Substitutions in a nanobody against a Sushi domain-containing protein

The target is a Sushi domain-containing protein from Haemonchus placei, possibly just one domain of it.

Target sequence: MGKCSDGREEALPGVCMPLTPPTNGLITYIQAGRQENFEIGTTALLYCMASHAVTGQATVVCSKDGWQPSSGLGTCDPTERQN

Starting nanobody, numbered sequentially rather than by an antibody scheme: QVQLQESGGGLVQAGGSLRLSCAASGGTSNIILMAWFRQAPGKAREFAAGIVVSNGRTDYEDSVKGRFTISRDNAKNTMYLQMNSLKPEDTAVYYCAANSNPYGGSVSDPNQYNYWGKGTQVTVSS

The two are predicted to dock like this:
């Protein structure tokens, strides 16, 4: 296993770690390759539940350096109907 | 390209039930989200219910929670909307929608959906 001794997380070649969905959100993956793992090129998509909107990034893509942008997916914040 | 065909609309008395169907055909393997939207006369099209194809997770607009149930049969590529306890306020054209493009966002945003059916009329009389 390729973990660093200093506690720094290291992505395994060709895969990215699963992301945790935010409250009132869900994450769907468009997978690259044939494996269930999240290979380079896999896109993670944040979908917010009804009455919520994405704040921040709605997509990230798996690269050799992990999910990009490295800030990760955003959050799902309540919206108000205005009229 | 994906084609969506709604069926099951009609006239029903308040308190009654209807079941809408949306059959998907064409390049359906790329579908990520499916949803029902509705549009009442003179109003904007609004989200009613949605389903995530990969895991079956559902979501509902507040005014239909507990009355409407969305489901999907993966083998038939068909989405359903069971509508119970119907009210005159539910009168609308109901549209089936699907998303196959990899853009995140709110499931209730109609701009998330790049395929639309022609709609089916639901009329609820008092």
């Amino acid at each position: 296993m390729g973990k660093c001794s200093d506690g720094r997380e290291e992505a395994l070649p060709g895969v990215c770690m699963p992301l945790t969905p935010p409250t009132n959100g869900l994450i769907t993956y468009i997978q690259a390759g044939r494996q269930e793992n999240f290979e380079i090129g896999t896109t993670a998509l944040l979908y917010c539940m009804a009455s919520h909107a994405v704040t921040g990034q709605a997509t990230v893509v798996c690269s050799k350096d992990g999910w990009q942008p490295s800030s990760g997916l955003g959050t799902c914040d309540p919206t108000e109907r205005q009229n | 390209q994906v084609q969506l065909q709604e069926s099951g609309g009609g006239l029903v008395q308040a308190g009654g039930s209807l079941r809408l169907s949306c059959a998907a055909s064409g390049g359906t393997s790329n579908i990520i989200l499916m949803a029902w939207f509705r549009q009442a006369p003179g109003k904007a099209r609004e989200f009613a219910a949605g389903i995530v194809v990969s895991n079956g997770r559902t979501d509902y607009e507040d005014s239909v929670k507990g009355r409407f149930t969305i489901s999907r049969d993966n083998a038939k590529n068909t989405m359903y909307l069971q509508m119970n306890s119907l009210k005159p306020e539910d009168t609308a054209v109901y549209y089936c929608a699907a998303n196959s493009n990899p853009y995140g966002g709110s499931v209730s945003d109609p701009n998330q959906y790049n395929y639309w059916g022609k709609g089916t009329q639901v009329t609820v009389s008092s």

Every structure and outcome here comes from computation, and none from an assay.

The outcome of P to Y at position 102, in the binder's CDR3, is no real change in predicted binding. Proline only grazes target I30, L45 and T59. Tyrosine rests against I30, but binder N99 loses its hydrogen bond to target Y47, so the effects may cancel. The starting design remains the incumbent, the best so far.

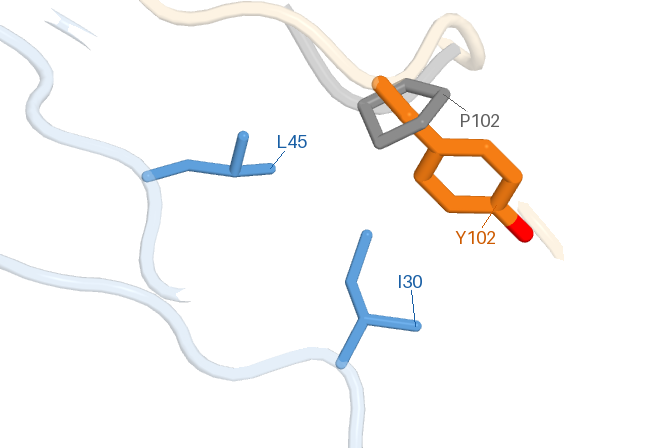
P to Y at position 102 near target I30 and L45, with the old side chain gray, the new one orange and target residues blue. Dashes in these pictures mark polar contacts in a single prediction; the description keeps to bonds found in a majority of the models.

Combining I to F at position 32, L to G at 33 and Y to I at 103 is worth a look, because it impairs predicted binding. In the incumbent's CDR1, I32 lies against target T28, I30 and Y47, and L33 against Y47, which also hydrogen-bonds to the backbone of binder Y103. The variant cannot be placed reliably on the target. Lost hydrophobic packing is a plausible cause, but no substitution is isolated.

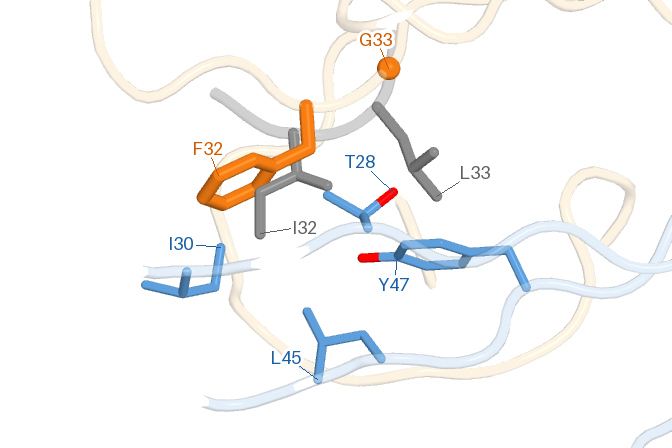
I to F at position 32 and L to G at 33, with target T28, I30, L45 and Y47.

If V to N at position 52, R to S at 57 and G to R at 105 are engineered into this binder, the target is expected to find it a looser partner. The incumbent's CDR2 residues V52 and R57 cover target L26, while its G105 pairs backbone to backbone with target L46 and C48. Small polar residues may cover leucine poorly, though the new complex is too uncertain to tell.

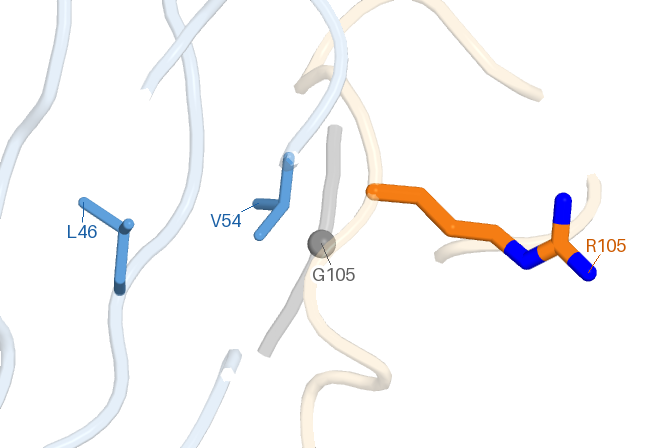
G to R at position 105, with target L46 and V54.

With R to Y at position 57, S to I at 106 and V to T at 107, predicted affinity sinks below the incumbent's. Beforehand, these binder residues hydrogen-bond to the target backbone at G25, H52 and C48, respectively, and V107 nestles against target Y47, C48 and M49. Polar threonine may suit that surface less well, but there is no dependable new structure to assign blame.

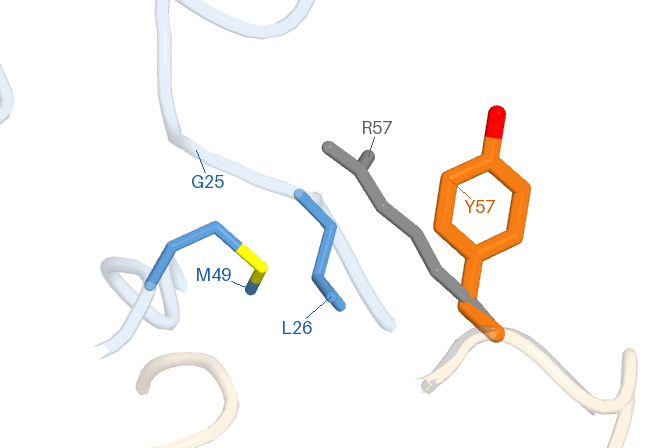
R to Y at position 57, overlaid on the earlier design's pose, with target G25, L26 and M49.

In comparison to the incumbent, the binder carrying Y to T at position 103 shows a gain in predicted affinity. The backbone hydrogen bond to target Y47 disappears, and threonine only brushes target L45, Y47, A58 and T59. Binder D59 also loses its packing against target A50, and binder N99 its bond to Y47. These contacts do not explain the gain. The T103 design becomes the incumbent.

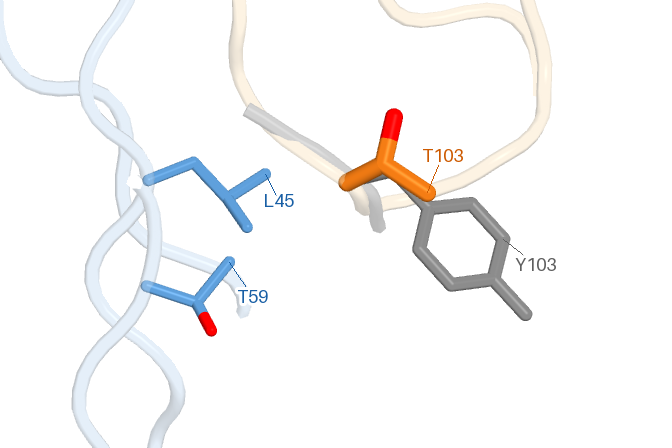
Y to T at position 103, with target L45 and T59.

If N to V at position 99, G to L at 104 and S to A at 108 are applied to CDR3, predicted binding goes down sharply. The incumbent's N99 and G104 touch the target lightly, while its S108 meets target A50 and hydrogen-bonds to the S51 backbone. Alanine lacks serine's hydroxyl and leucine adds bulk. Either could matter, but no reliable complex emerges.

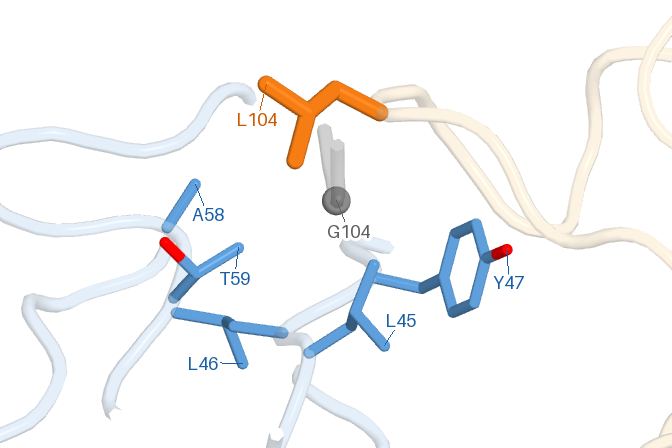
G to L at position 104, with target L45, L46, Y47, A58 and T59.

The outcome of D to E at position 59, in CDR2, is a loss of predicted binding. Aspartate lies against target M49 and hydrogen-bonds to the A50 backbone, whereas the glutamate variant has no trustworthy placement. Since the charge is unchanged, side-chain length probably matters here.

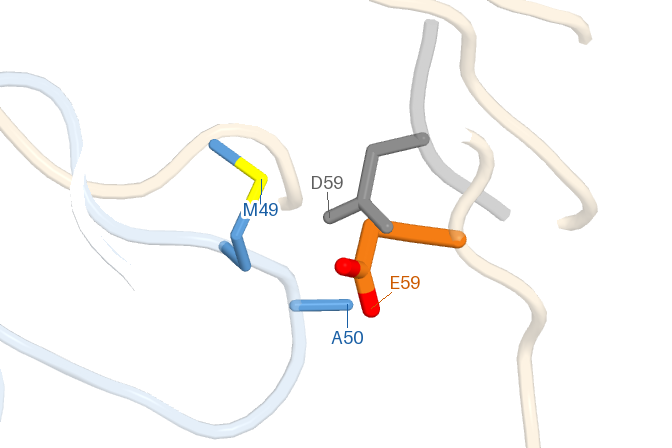
D to E at position 59, with target M49 and A50.

G to Y at position 105 deserves a look, because it severely impairs predicted binding. Glycine pairs with the backbone of target strand residues L46 and C48, and with tyrosine the binding arrangement becomes uncertain. Such close pairing may leave no room for a ring, or may need backbone angles that favor glycine.

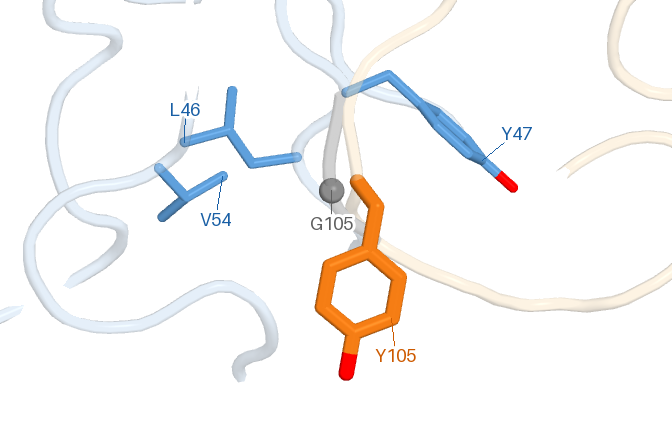
G to Y at position 105, with target L46, Y47 and V54.

If G to I at position 104 is engineered in, the target is expected to find the binder a far looser partner. Glycine merely skims target L45, L46, Y47, A58 and T59, yet isoleucine leaves no convincing complex. As the earlier design containing L104 also suggests, the loop probably needs a tiny or flexible residue here.

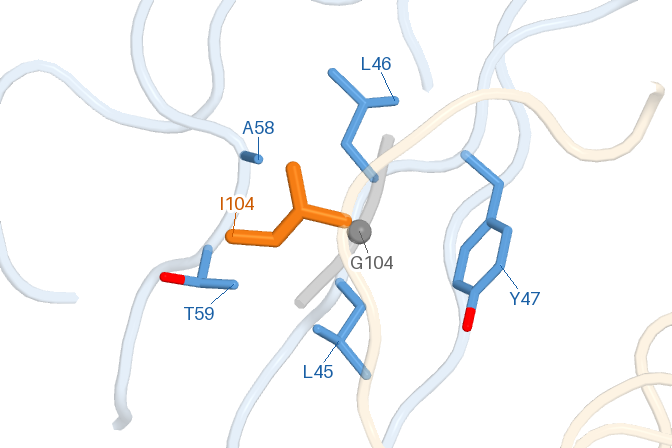
G to I at position 104, with target L45, L46, Y47, A58 and T59.

With N to S at position 99, G to N at 105 and S to G at 106, modelled affinity sinks far below the incumbent's. These positions supply a light touch on target Y47, the strand pairing and a bond to the target H52 backbone. The new contacts are unresolved. Replacing G105 is a reasonable suspect, though it is not isolated here.

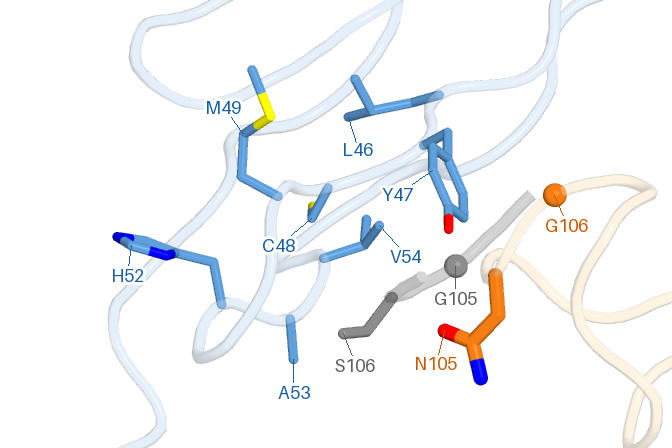
G to N at position 105 and S to G at 106, with target L46 through M49 and H52 through V54.

Compared with the incumbent, the binder carrying S to R at position 54, R to L at 57 and Q to L at 112 shows a gain in computed affinity. In CDR2, position 54 goes from grazing target T28 to hydrogen-bonding with the Y29 backbone, while position 57 loses steady contact with target L26. In CDR3, L112 settles against target Y47, which glutamine hardly reaches, and V107 shifts its packing from Y47 to target C48. Credit cannot be divided, and all three substitutions are carried forward.

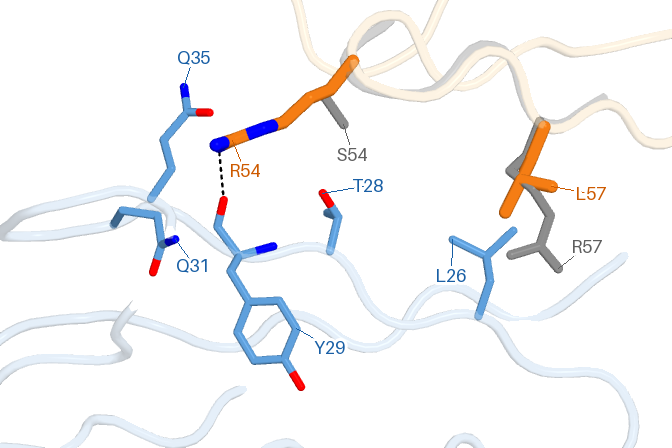
S to R at position 54 and R to L at 57, with target L26, T28, Y29, Q31 and Q35.

If L to R at position 33 is applied, predicted binding goes down. Leucine presses against target Y47, while arginine scarcely meets it, suggesting that this spot prefers a nonpolar neighbor. Binder I32 and V107 gain packing, but V52 and P102 lose theirs, and D59 loses its bond to target A50.

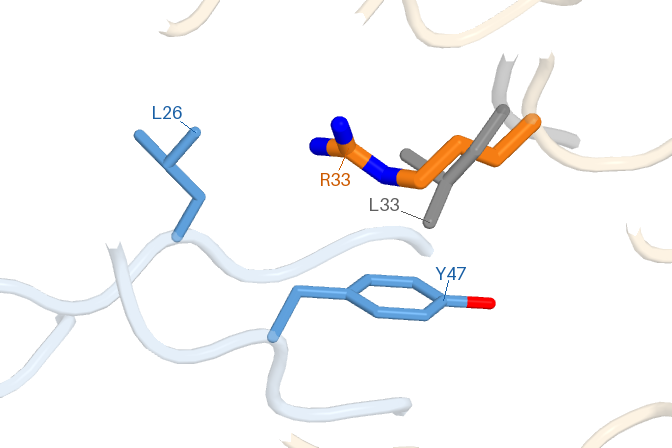
L to R at position 33, with target L26 and Y47.

The outcome of L to G at position 57 is no real change in predicted binding. Leucine has no consistent target contact in the incumbent, and glycine only brushes target L26, which binder V52 stops covering. This side chain seems to contribute little here, and the incumbent keeps L57.

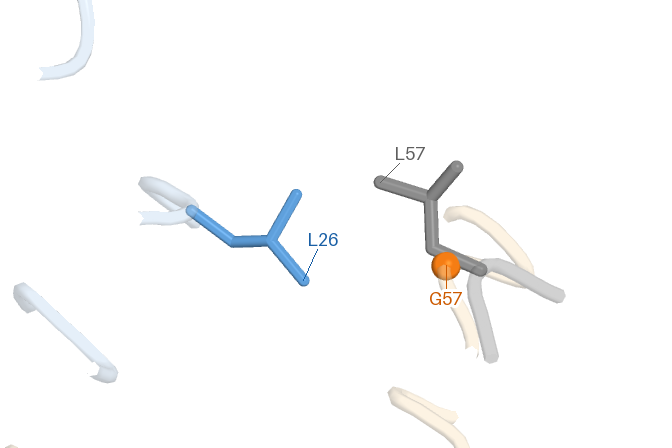
L to G at position 57, with target L26.

Combining V to L at position 52, D to Y at 59 and L to Y at 112 is worth a look, because it greatly impairs predicted binding. The original residues meet target L26, M49 and Y47, respectively, and the variant finds no dependable placement. Tyrosine may be too large at position 59, where even glutamate is unfavorable, but the other substitutions could contribute.

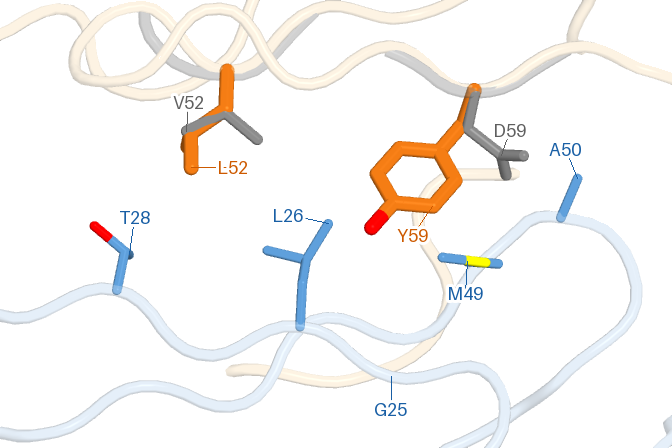
D to Y at position 59 and V to L at 52, overlaid on the earlier design's pose, with target G25, L26, T28, M49 and A50.

If V to L at position 52 alone is engineered in, the target is expected to find the binder a far tighter partner. Valine sits against target L26, while leucine also reaches T28 and Y47, apparently filling the space better. Binder I32 gains packing against target I30 and L45, and binder N55 bonds to the target I27 backbone. This design becomes the incumbent. The preceding loss therefore seems to depend on one or both tyrosines.

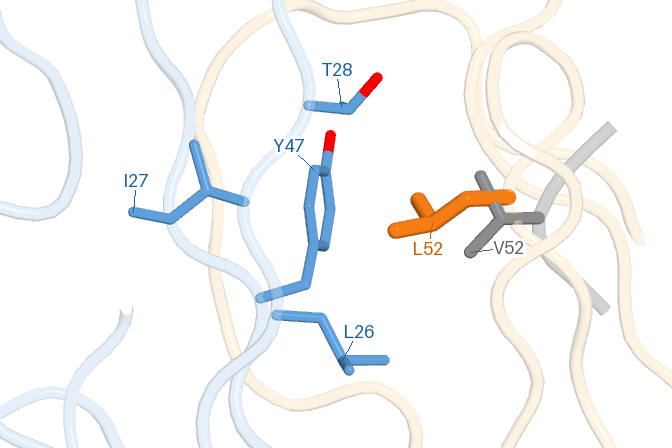
V to L at position 52, with target L26, I27, T28 and Y47.

With I to L at position 32, predicted affinity stays about level with the incumbent's. Both isomers cover target I30 and L45, but leucine gives up Y47. Binder V107 picks up that contact, while binder L52 loses target T28. The packing seems merely redistributed, and I32 stays.

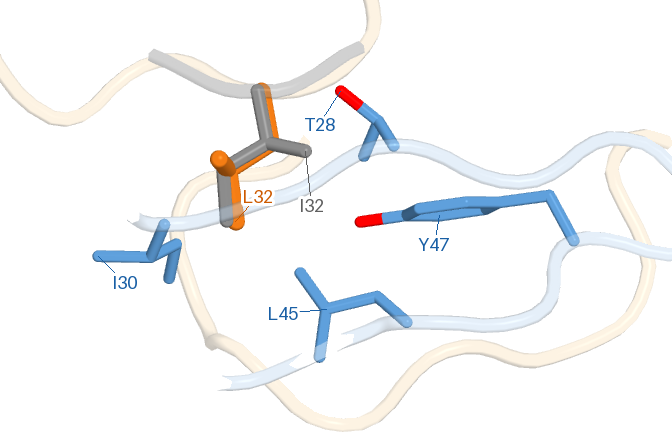
I to L at position 32, with target T28, I30, L45 and Y47.

Compared with the incumbent, the binder carrying I to L at position 32, N to D at 99 and N to D at 114 shows essentially no change in predicted affinity. Packing shifts as it does with L32 alone. In CDR3, D99 keeps the hydrogen bond to target Y47, plausibly because both side chains can accept one, and position 114 still makes no steady contact. The incumbent stands.

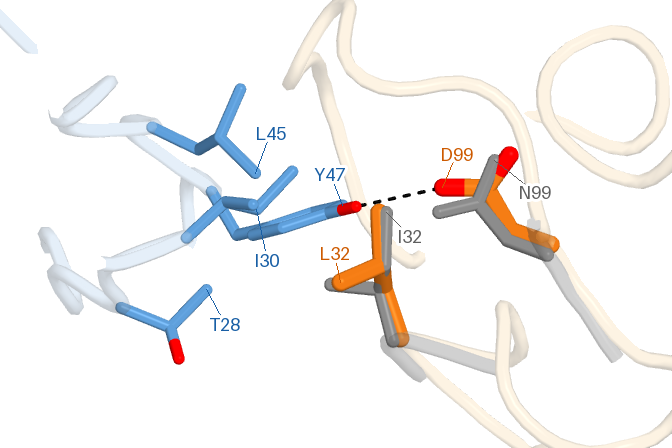
I to L at position 32 and N to D at 99, with target T28, I30, L45 and Y47.

The best design overall carries L52, R54, L57, T103 and L112. It has a confidently modelled interface and is predicted to bind far better than the start.

Final sequence: QVQLQESGGGLVQAGGSLRLSCAASGGTSNIILMAWFRQAPGKAREFAAGILVRNGLTDYEDSVKGRFTISRDNAKNTMYLQMNSLKPEDTAVYYCAANSNPTGGSVSDPNLYNYWGKGTQVTVSS

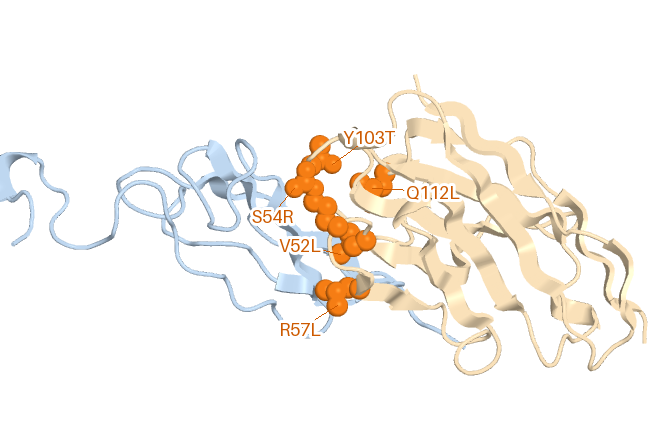
The final complex, with the target pale blue, the binder pale orange and side chains that differ from the start as orange spheres.

The predictions favor a binder whose CDR3 pairs with the target backbone at L46 and C48 through G105 and V107. Beside them, binder S106 and S108 offer small polar side chains to the target backbone at H52 and S51. Binder positions 104 and 105 do best as glycine, and 103 prefers threonine to tyrosine.

Around that pairing, the predictions favor aliphatic side chains over target L26, T28, I30, L45 and Y47: leucine at binder positions 52 and 33, isoleucine or leucine at 32, and perhaps leucine at 112, which appears only with other substitutions. Asparagine or aspartate at binder position 99 can bond to target Y47, and aspartate at 59 suits target M49 and A50. Binder positions 57, 102 and 114 tolerate some change. The choices predicted to weaken binding, and so to avoid, are bulk at 104 or 105, a longer side chain at 59 and arginine at 33.